# Nanobody variants against archaemetzincin

This site on archaemetzincin poses a mixed chemical problem: nonpolar side chains on strands and a helix lie beside charged groups and polar loops. A binder has to cover the greasy surface while finding partners for the polar atoms it shields from water.

Target: MTYERVFIRLAAAGDFDKKFLFDFQKELQNTLYDNGIKATCFYNNSGTIEVDKIPSGAYTSHIGKYNTQILFSYGQEKREDSMKKLGKADVLLKVLVIVDVEIFKKGFTGLLFGEAEVGKDIAIISTAPLENHFKSAFLIKERALKEALHELGHTLGLDHCKNPGCAMNVSKDIYDIDEKKKKYCIDCLNILFNGHR

Starting nanobody: EVKLVESGGGLVQPGGSLRLSCAASGFIFSKYLMGWYRQTPGKQRDLVADIMGPELMFYGDSVKGRFTISRDNTKNTVYLQMNSLKPEDTAVYYCARPPTYSDRGASYWGQGTQVTVSS

In silico complex, binder last:
């Protein structure tokens, strides 16, 4: 069972409402469980919610956005911290970096909701582009859950998928995110659990 | 050689309590996720609970709030405290070291201990 049990460090940086982060943690864990992934999500090893300042070097003034390469380095530091505290246990540990500012990556000009490399350990999402003129906290959280599922799916070895409603569909805007379900399709689930074996 | 030995099963009345223990040897215990599974005849083994450390635990929905998993890394032992036992908790309980990141195909199991909840 390649990805049945996963530990996910949630690395929140920015100006977040702790109730939002609490609800997000619980609902992400439930969403992953509904997809067959027994996840333990945590902000720190003491069971409290930790919110950091965004790394000072991430802001790029001529772009007006935050560089995802710096955010990946931040996420990697959080991963190393957790592995050290776990005595370098042989567990599947991922990090989800959560920010409330607009992000960019070199060579991409579209609206960026998140980023992760396939089969690596760090995922990034931003809540900033998930807002709409209604600014519903429920709708923002639902969109964040779908984007988290997408980026965490990459860290678990999934590529983009064209099956209707799959969390691994490419999203160009928030309306594409809204059309997704909080689910991996059966083909993506087969990759996760029957793997590259 | 990985070895897991369960103990503490038995017959108990509904509403009663039992504490299961699992003694582990043959590996660096503190580096591994450890769990309890249970099985009734004709069904697959179900995850009851697992633990990596304090606050890094998972519980199946049917046992949440009634069962507590713990571990003592100095004694290489994992425990399951079972309270408010129900007839539907009747099963063989297995200690396990589930697949790891570096060995994703291998589970290690104890021999199991019978828990029977009955008047």
């Amino acid at each position: 069972m390649t990805y049945e049990r996963v530990f996910i460090r949630l690395a929140a940086a920015g100006d977040f409402d702790k109730k939002f982060l609490f609800d997000f943690q619980k609902e992400l864990q439930n969403t992953l469980y509904d997809n067959g992934i027994k996840a333990t999500c945590f902000y720190n090893n003491s069971g409290t919610i930790e919110v950091d300042k965004i790394p000072s070097g991430a802001y790029t003034s001529h772009i007006g956005k935050y560089n995802t390469q710096i955010l990946f380095s931040y996420g990697q530091e959080k991963r190393e911290d957790s592995m050290k505290k776990l005595g370098k246990a042989d567990v599947l540990l991922k990090v989800l970096v959560i920010v409330d500012v607009e992000i960019f990556k070199k060579g991409f000009t579209g609206l960026l909701f998140g980023e992760a490399e396939v089969g690596k350990d760090i995922a990034i999402i931003s809540t900033a582009p998930l807002e709409n003129h209604f600014k519903s906290a429920f709708l923002i959280k639902e969109r964040a859950l779908k984007e988290a599922l997408h980026e965490l799916g990459h860290t678990l070895g999934l590529d983009h998928c064209k099956n209707p409603g799959c969390a691994m569909n490419v999203s160009k805007d928030i309306y594409d995110i809204d059309e997704k379900k909080k689910k991996y399709c059966i083909d993506c689930l087969n990759i996760l659990f029957n793997g590259h074996r | 050689e990985v070895k897991l030995v369960e103990s503490g099963g038995g017959l108990v009345q509904p509403g009663g309590s039992l504490r299961l223990s699992c003694a582990a040897s043959g590996f660096i215990f503190s580096k591994y996720l450890m769990g309890w599974y249970r099985q009734t005849p004709g069904k697959q083994r179900d995850l009851v609970a697992d633990i990596m450390g304090p606050e890094l635990m998972f519980y199946g929905d049917s046992v949440k709030g009634r069962f507590t998993i713990s571990r003592d890394n100095t004694k290489n032992t994992v425990y399951l405290q079972m309270n408010s036992l129900k007839p539907e908790d009747t099963a063989v309980y297995y200690c396990a070291r589930p697949p790891t990141y570096s060995d994703r195909g291998a589970s290690y199991w104890g021999q199991g201990t019978q828990v029977t909840v009955s008047s």

Numbering is sequential along each chain, not by an antibody scheme. All structures and outcomes here come from computation, and none from experiment. Each design modifies the baseline, the best variant so far.

## 1. F58V/Y101H

Binder Phe58 in CDR2 rests against target Tyr33 and Lys38, and Tyr101 in CDR3 against target Val91 and Leu92. The design ranks far worse, with no reliable binding mode. Shrinking both aromatic side chains may cost packing, but their effects cannot be separated.

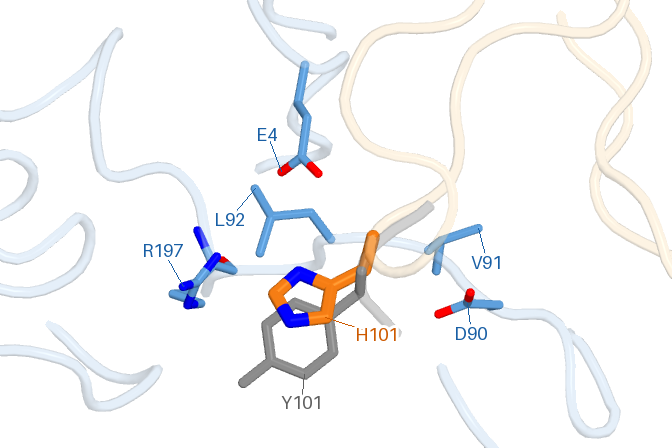
Y101H, with the old side chain gray, the new one orange, and target residues including Asp90, Val91 and Leu92 blue. Here and below, any dashes link polar atoms that lie close in one sampled model; the text counts only contacts that most of the models share.

## 2. D50L/S102N

Asp50 in CDR2 forms a salt bridge with target Arg5, while Ser102 in CDR3 hydrogen-bonds to target Asp90. This is a much poorer predicted binder, and its placement is uncertain. Leucine cannot pair with arginine's charge, a plausible cause, though Asn102 may contribute.

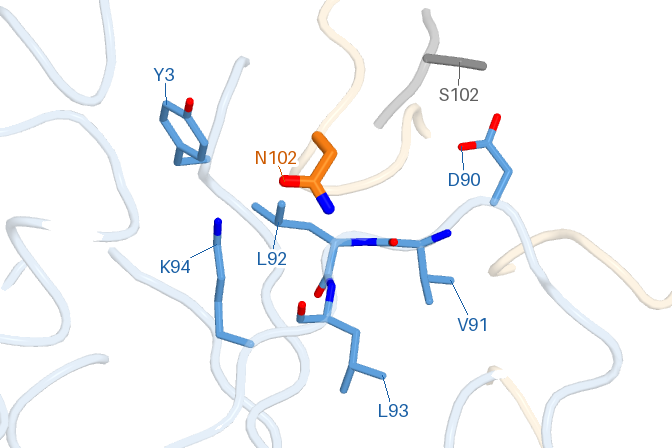
S102N, overlaid on the baseline pose, near target Tyr3, Asp90 and Val91.

## 3. Y32K

Tyr32 in CDR1 has no consistent contact with the target. The design ranks worse and cannot be placed with confidence. Contacts do not explain this, although the ring might support the loop's shape.

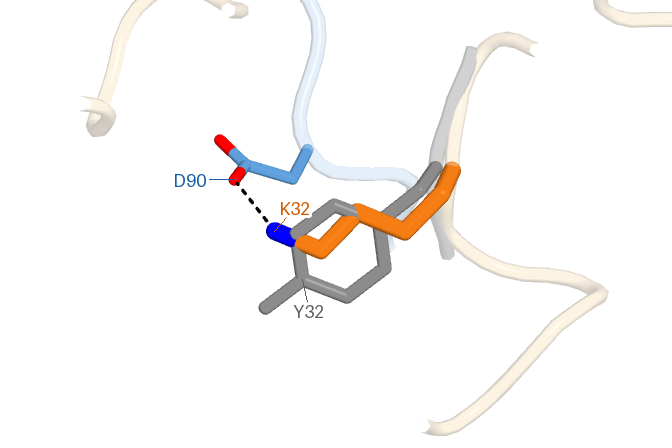
Y32K with target Asp90.

## 4. K31V/L33Y

In CDR1, the Lys31 backbone hydrogen-bonds to that of target Asp90, and Leu33 lies against target Arg5 and Phe7. Predicted affinity decreases sharply, leaving no dependable pose. Tyrosine may be too bulky here, or β-branched valine may distort the backbone bond.

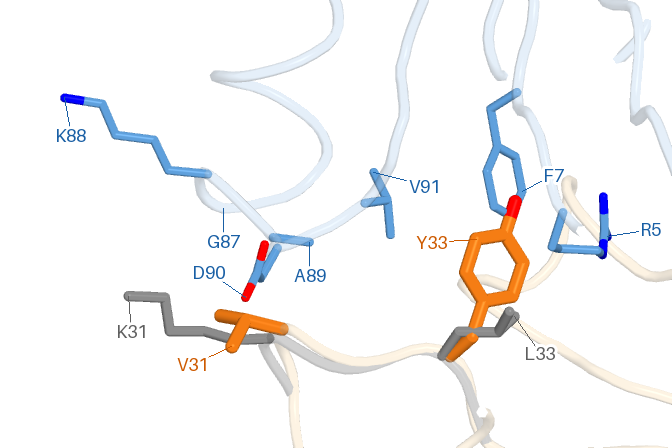
K31V/L33Y, overlaid on the baseline pose, near target Arg5, Phe7 and Asp90.

## 5. F58W/R104L

Binder Phe58 contacts target Tyr33 and Lys38, whereas Arg104 in CDR3 only grazes target Arg197. The pair is expected to hurt, and the geometry is unresolved. The larger ring may fit poorly, or the lost charge may matter.

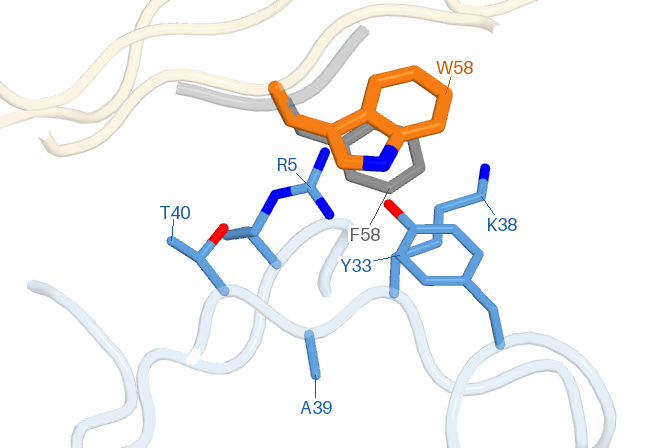
F58W among target Arg5, Tyr33 and Lys38.

## 6. M52Y/L56Q

Both CDR2 residues touch target Phe7. Met52 also reaches target Ala89 and Val91, and Leu56 target Phe42 and Leu86. The modelled interface deteriorates greatly, with no trustworthy arrangement. A rigid ring, a polar amide or both probably suit this hydrophobic patch badly.

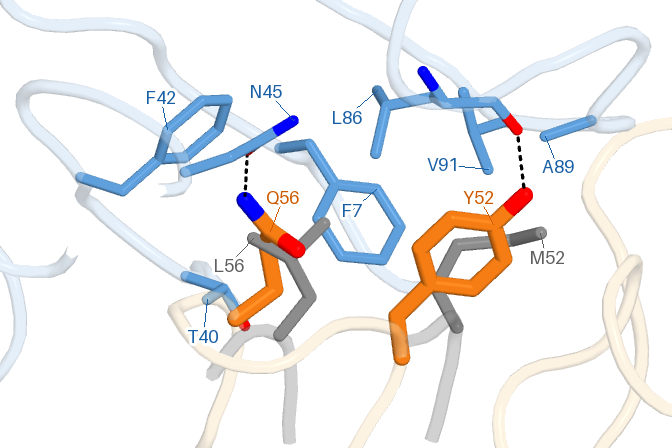
M52Y/L56Q with target Phe7, Phe42, Leu86 and Val91.

## 7. L56M/Y101K

Binder Leu56 sits on target Phe7, Phe42 and Leu86, and binder Tyr101 on target Val91 and Leu92. The design ranks better and replaces the starting nanobody as the baseline.

Both new side chains keep those partners, although Lys101 approaches the like charge of target Arg79. Binder Glu55 gains contact with target Asn45, while binder Leu47 and Asp50 lose packing against target Lys38 and Arg5, respectively. Flexible methionine may fit the patch more closely, but either replacement could account for the gain.

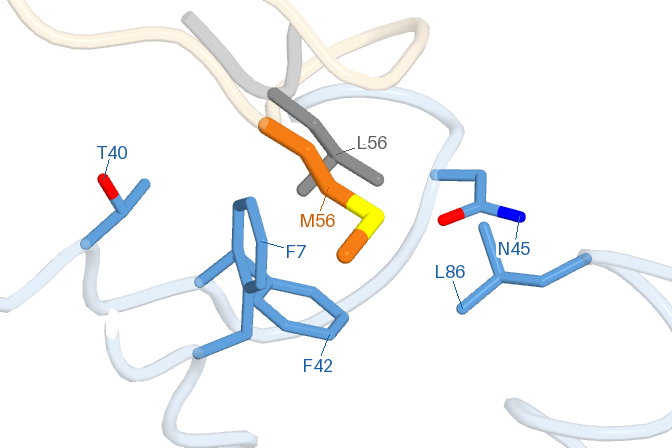
L56M beside target Phe7, Phe42 and Leu86.

## 8. P99R/S102R

In CDR3, Pro99 touches target Glu4 and Ser102 hydrogen-bonds to target Asp90. Predicted affinity increases, and both replacements are carried forward.

Arg99 forms a salt bridge and a backbone hydrogen bond with target Glu4, bonds to the backbone of target Met1 and Thr2, and lies along Tyr3. Arg102 touches Asp90 without serine's hydrogen bonds. Binder Thr100 and Lys101 now meet target Tyr3, and Lys101 leaves target Arg79 and Leu92. The new charge pair plausibly helps, though neither arginine is tested alone.

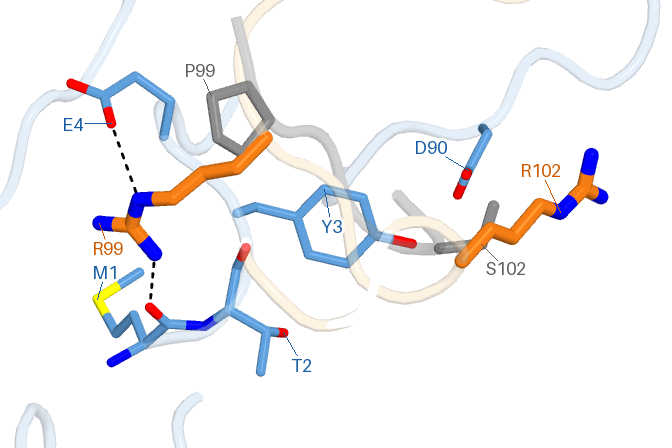
P99R/S102R with target Met1, Thr2, Tyr3, Glu4 and Asp90.

## 9. M52L/E55D

Binder Met52 now spans target Phe7, Leu86, Ala89 and Val91, and Glu55 in CDR2 meets target Asn44, Asn45 and Gly47. The design ranks far worse. Leu52 misses Ala89 and Asp55 misses Asn44. CDR3 gains backbone bonds, but CDR1 loses its contacts with target Phe7, Ala89 and Asp90, suggesting that the shorter side chains shift how the binder sits.

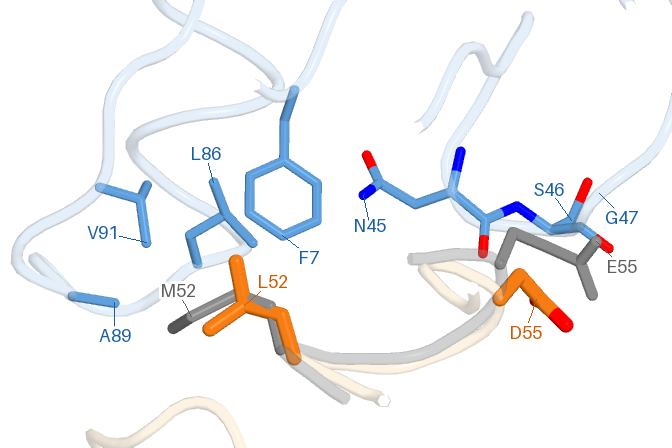
M52L/E55D near target Phe7, Asn45, Gly47 and Ala89.

## 10. M56L

Binder Met56, which covers target Phe7, Phe42 and Leu86, returns to leucine. Predicted affinity decreases steeply. Leu56 misses Leu86, and CDR1 loses the same contacts as in design 9, despite new CDR3 bonds to target Glu4 and Asp90. This isolates a preference for methionine in the current baseline, perhaps because its unbranched chain fits without displacing CDR1.

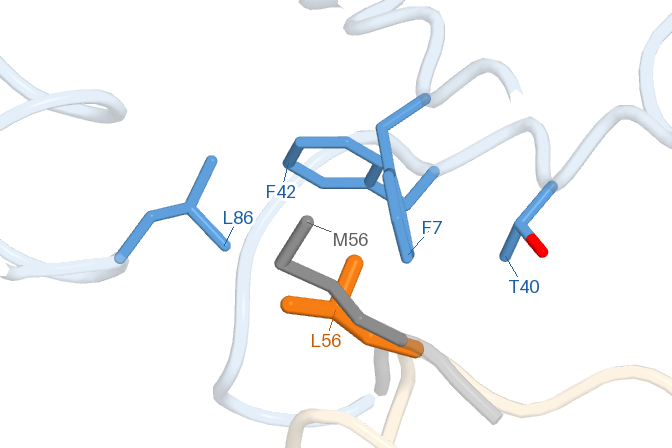
M56L beside target Phe7, Phe42 and Leu86.

## 11. P54T/M56I

Pro54 in CDR2 brushes target Asn45, and binder Met56 occupies the hydrophobic patch. The result is a far poorer predicted binder with no settled orientation. Losing proline may loosen the loop, and branched isoleucine may fit less well than methionine.

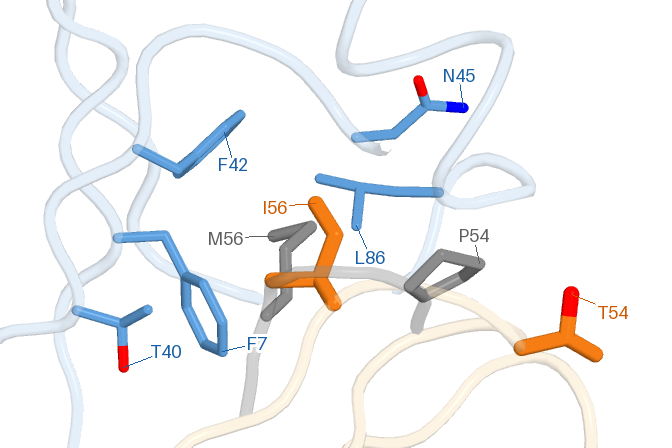
P54T/M56I with target Phe7, Phe42, Asn45 and Leu86.

## 12. F58P

Binder Phe58 now leans on target Arg5 and Tyr33. The replacement is expected to hurt badly, and no credible complex emerges. Proline removes both the aromatic ring and a backbone NH, and probably distorts this end of CDR2.

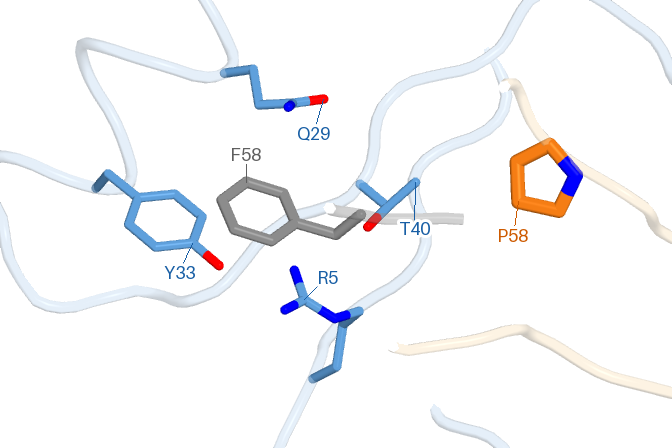
F58P, overlaid on the baseline pose, near target Arg5, Tyr33 and Thr40.

## 13. F58M

The same Phe58, against target Arg5 and Tyr33, becomes methionine. The modelled interface improves, giving a new baseline.

Met58 keeps Arg5 and trades Tyr33 for target Lys38. The backbone of binder Met57 gains a hydrogen bond to target Thr40, and binder Leu33 and Pro54 settle against target Arg5 and Asn45, respectively. Binder Arg99 loses target Tyr3. A slim, flexible chain may lie more easily along the arginine and lysine stems, letting CDR2 draw closer.

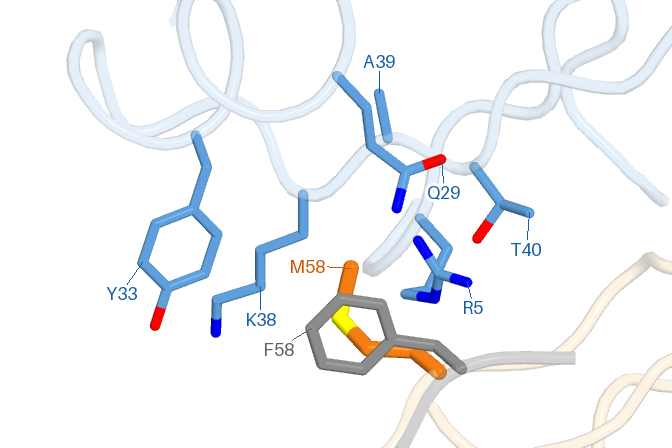
F58M among target Arg5, Tyr33, Lys38 and Thr40.

## 14. M57I/R99S

Binder Met57 bonds through its backbone to target Thr40, and binder Arg99 pairs with target Glu4. The design ranks worse. Ile57 keeps the backbone bond, but Ser99 scarcely reaches Glu4, and binder Pro54 loses its packing against target Asn45. The missing salt bridge is the likelier cause, though an effect of Ile57 remains possible.

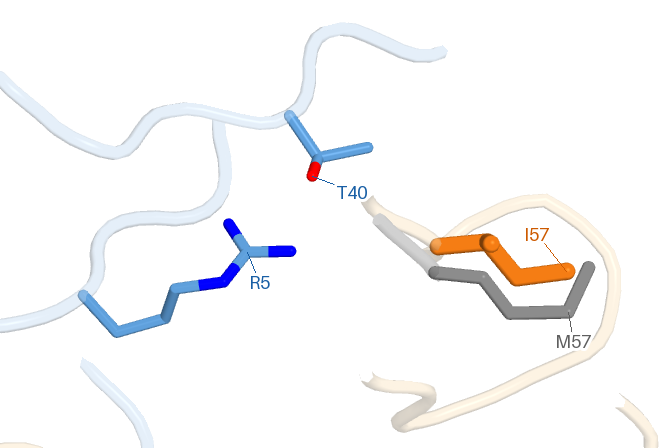
M57I with target Arg5 and Thr40.

## 15. D50E

Binder Asp50 lies against target Arg5 in a salt bridge. Predicted affinity decreases greatly, and the pose becomes uncertain. Glutamate keeps the charge but adds a methylene, so this position appears to need a short side chain as well as an acidic one.

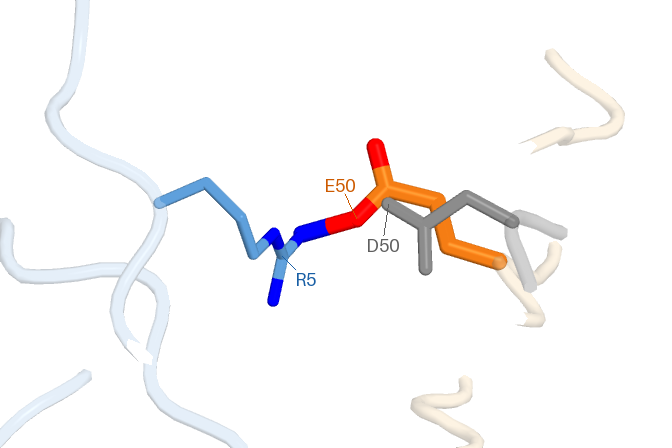
D50E beside target Arg5.

## 16. P54T

Binder Pro54 rests on target Asn45. The design ranks far worse and has no well-defined placement. Proline's rigidity probably holds the CDR2 turn in shape. Since P54T is so costly alone, design 11 says little about isoleucine at position 56.

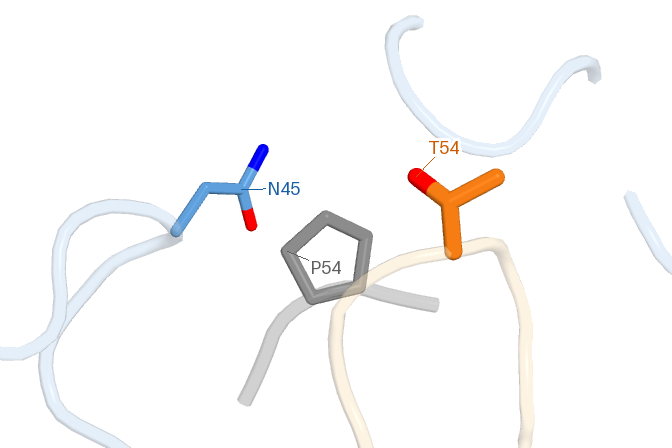
P54T, overlaid on the baseline pose, near target Asn45.

## 17. M52R/E55H

Binder Met52 contacts target Phe7, Leu86, Ala89 and Val91, and binder Glu55 contacts target Asn45 and Gly47. The modelled interface deteriorates severely, leaving no reliable contacts to inspect. A charge in the hydrophobic patch is a likely penalty, while histidine's share is unknown.

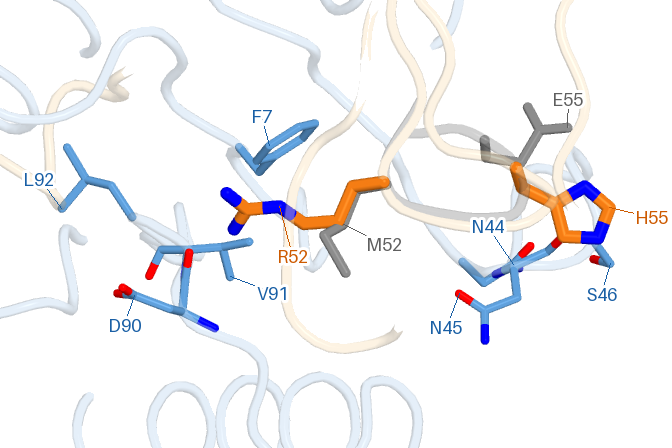
M52R/E55H, overlaid on the baseline pose, near target Phe7, Asn45 and Val91.

## What the target wants from a binder

The best variant is design 13, which carries L56M/F58M/P99R/Y101K/S102R. It ranks far better than the start and has a confidently predicted interface.

Final nanobody: EVKLVESGGGLVQPGGSLRLSCAASGFIFSKYLMGWYRQTPGKQRDLVADIMGPEMMMYGDSVKGRFTISRDNTKNTVYLQMNSLKPEDTAVYYCARPRTKRDRGASYWGQGTQVTVSS

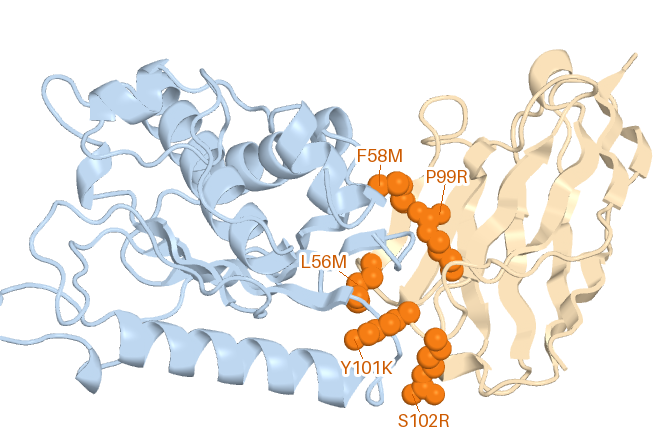
The final complex, with the target pale blue, the binder pale orange, and side chains that differ from the start as orange spheres.

The predictions favor an interface carried by flexible, nonpolar CDR2 side chains. Binder Met52 and Met56 cover the patch around target Phe7 and Leu86, and Met58 lies along target Arg5 and Lys38. Single replacements support methionine at 56 and 58, whereas the evidence at 52 comes only from pairs. The same loop does best with a short acid at 50, facing target Arg5, and proline at 54.

Around this core, the favored design pairs binder Arg99 with target Glu4, sets binder Thr100 and Lys101 against target Tyr3, and keeps backbone hydrogen bonds from binder Lys31 and Met57 to target Asp90 and Thr40, respectively.

The predictions argue against lengthening Asp50, threonine at 54, leucine at 56, proline at 58 and lysine at 32. Less directly, they discourage bulky, polar or charged side chains on the hydrophobic patch, and giving up the positive charge opposite target Glu4.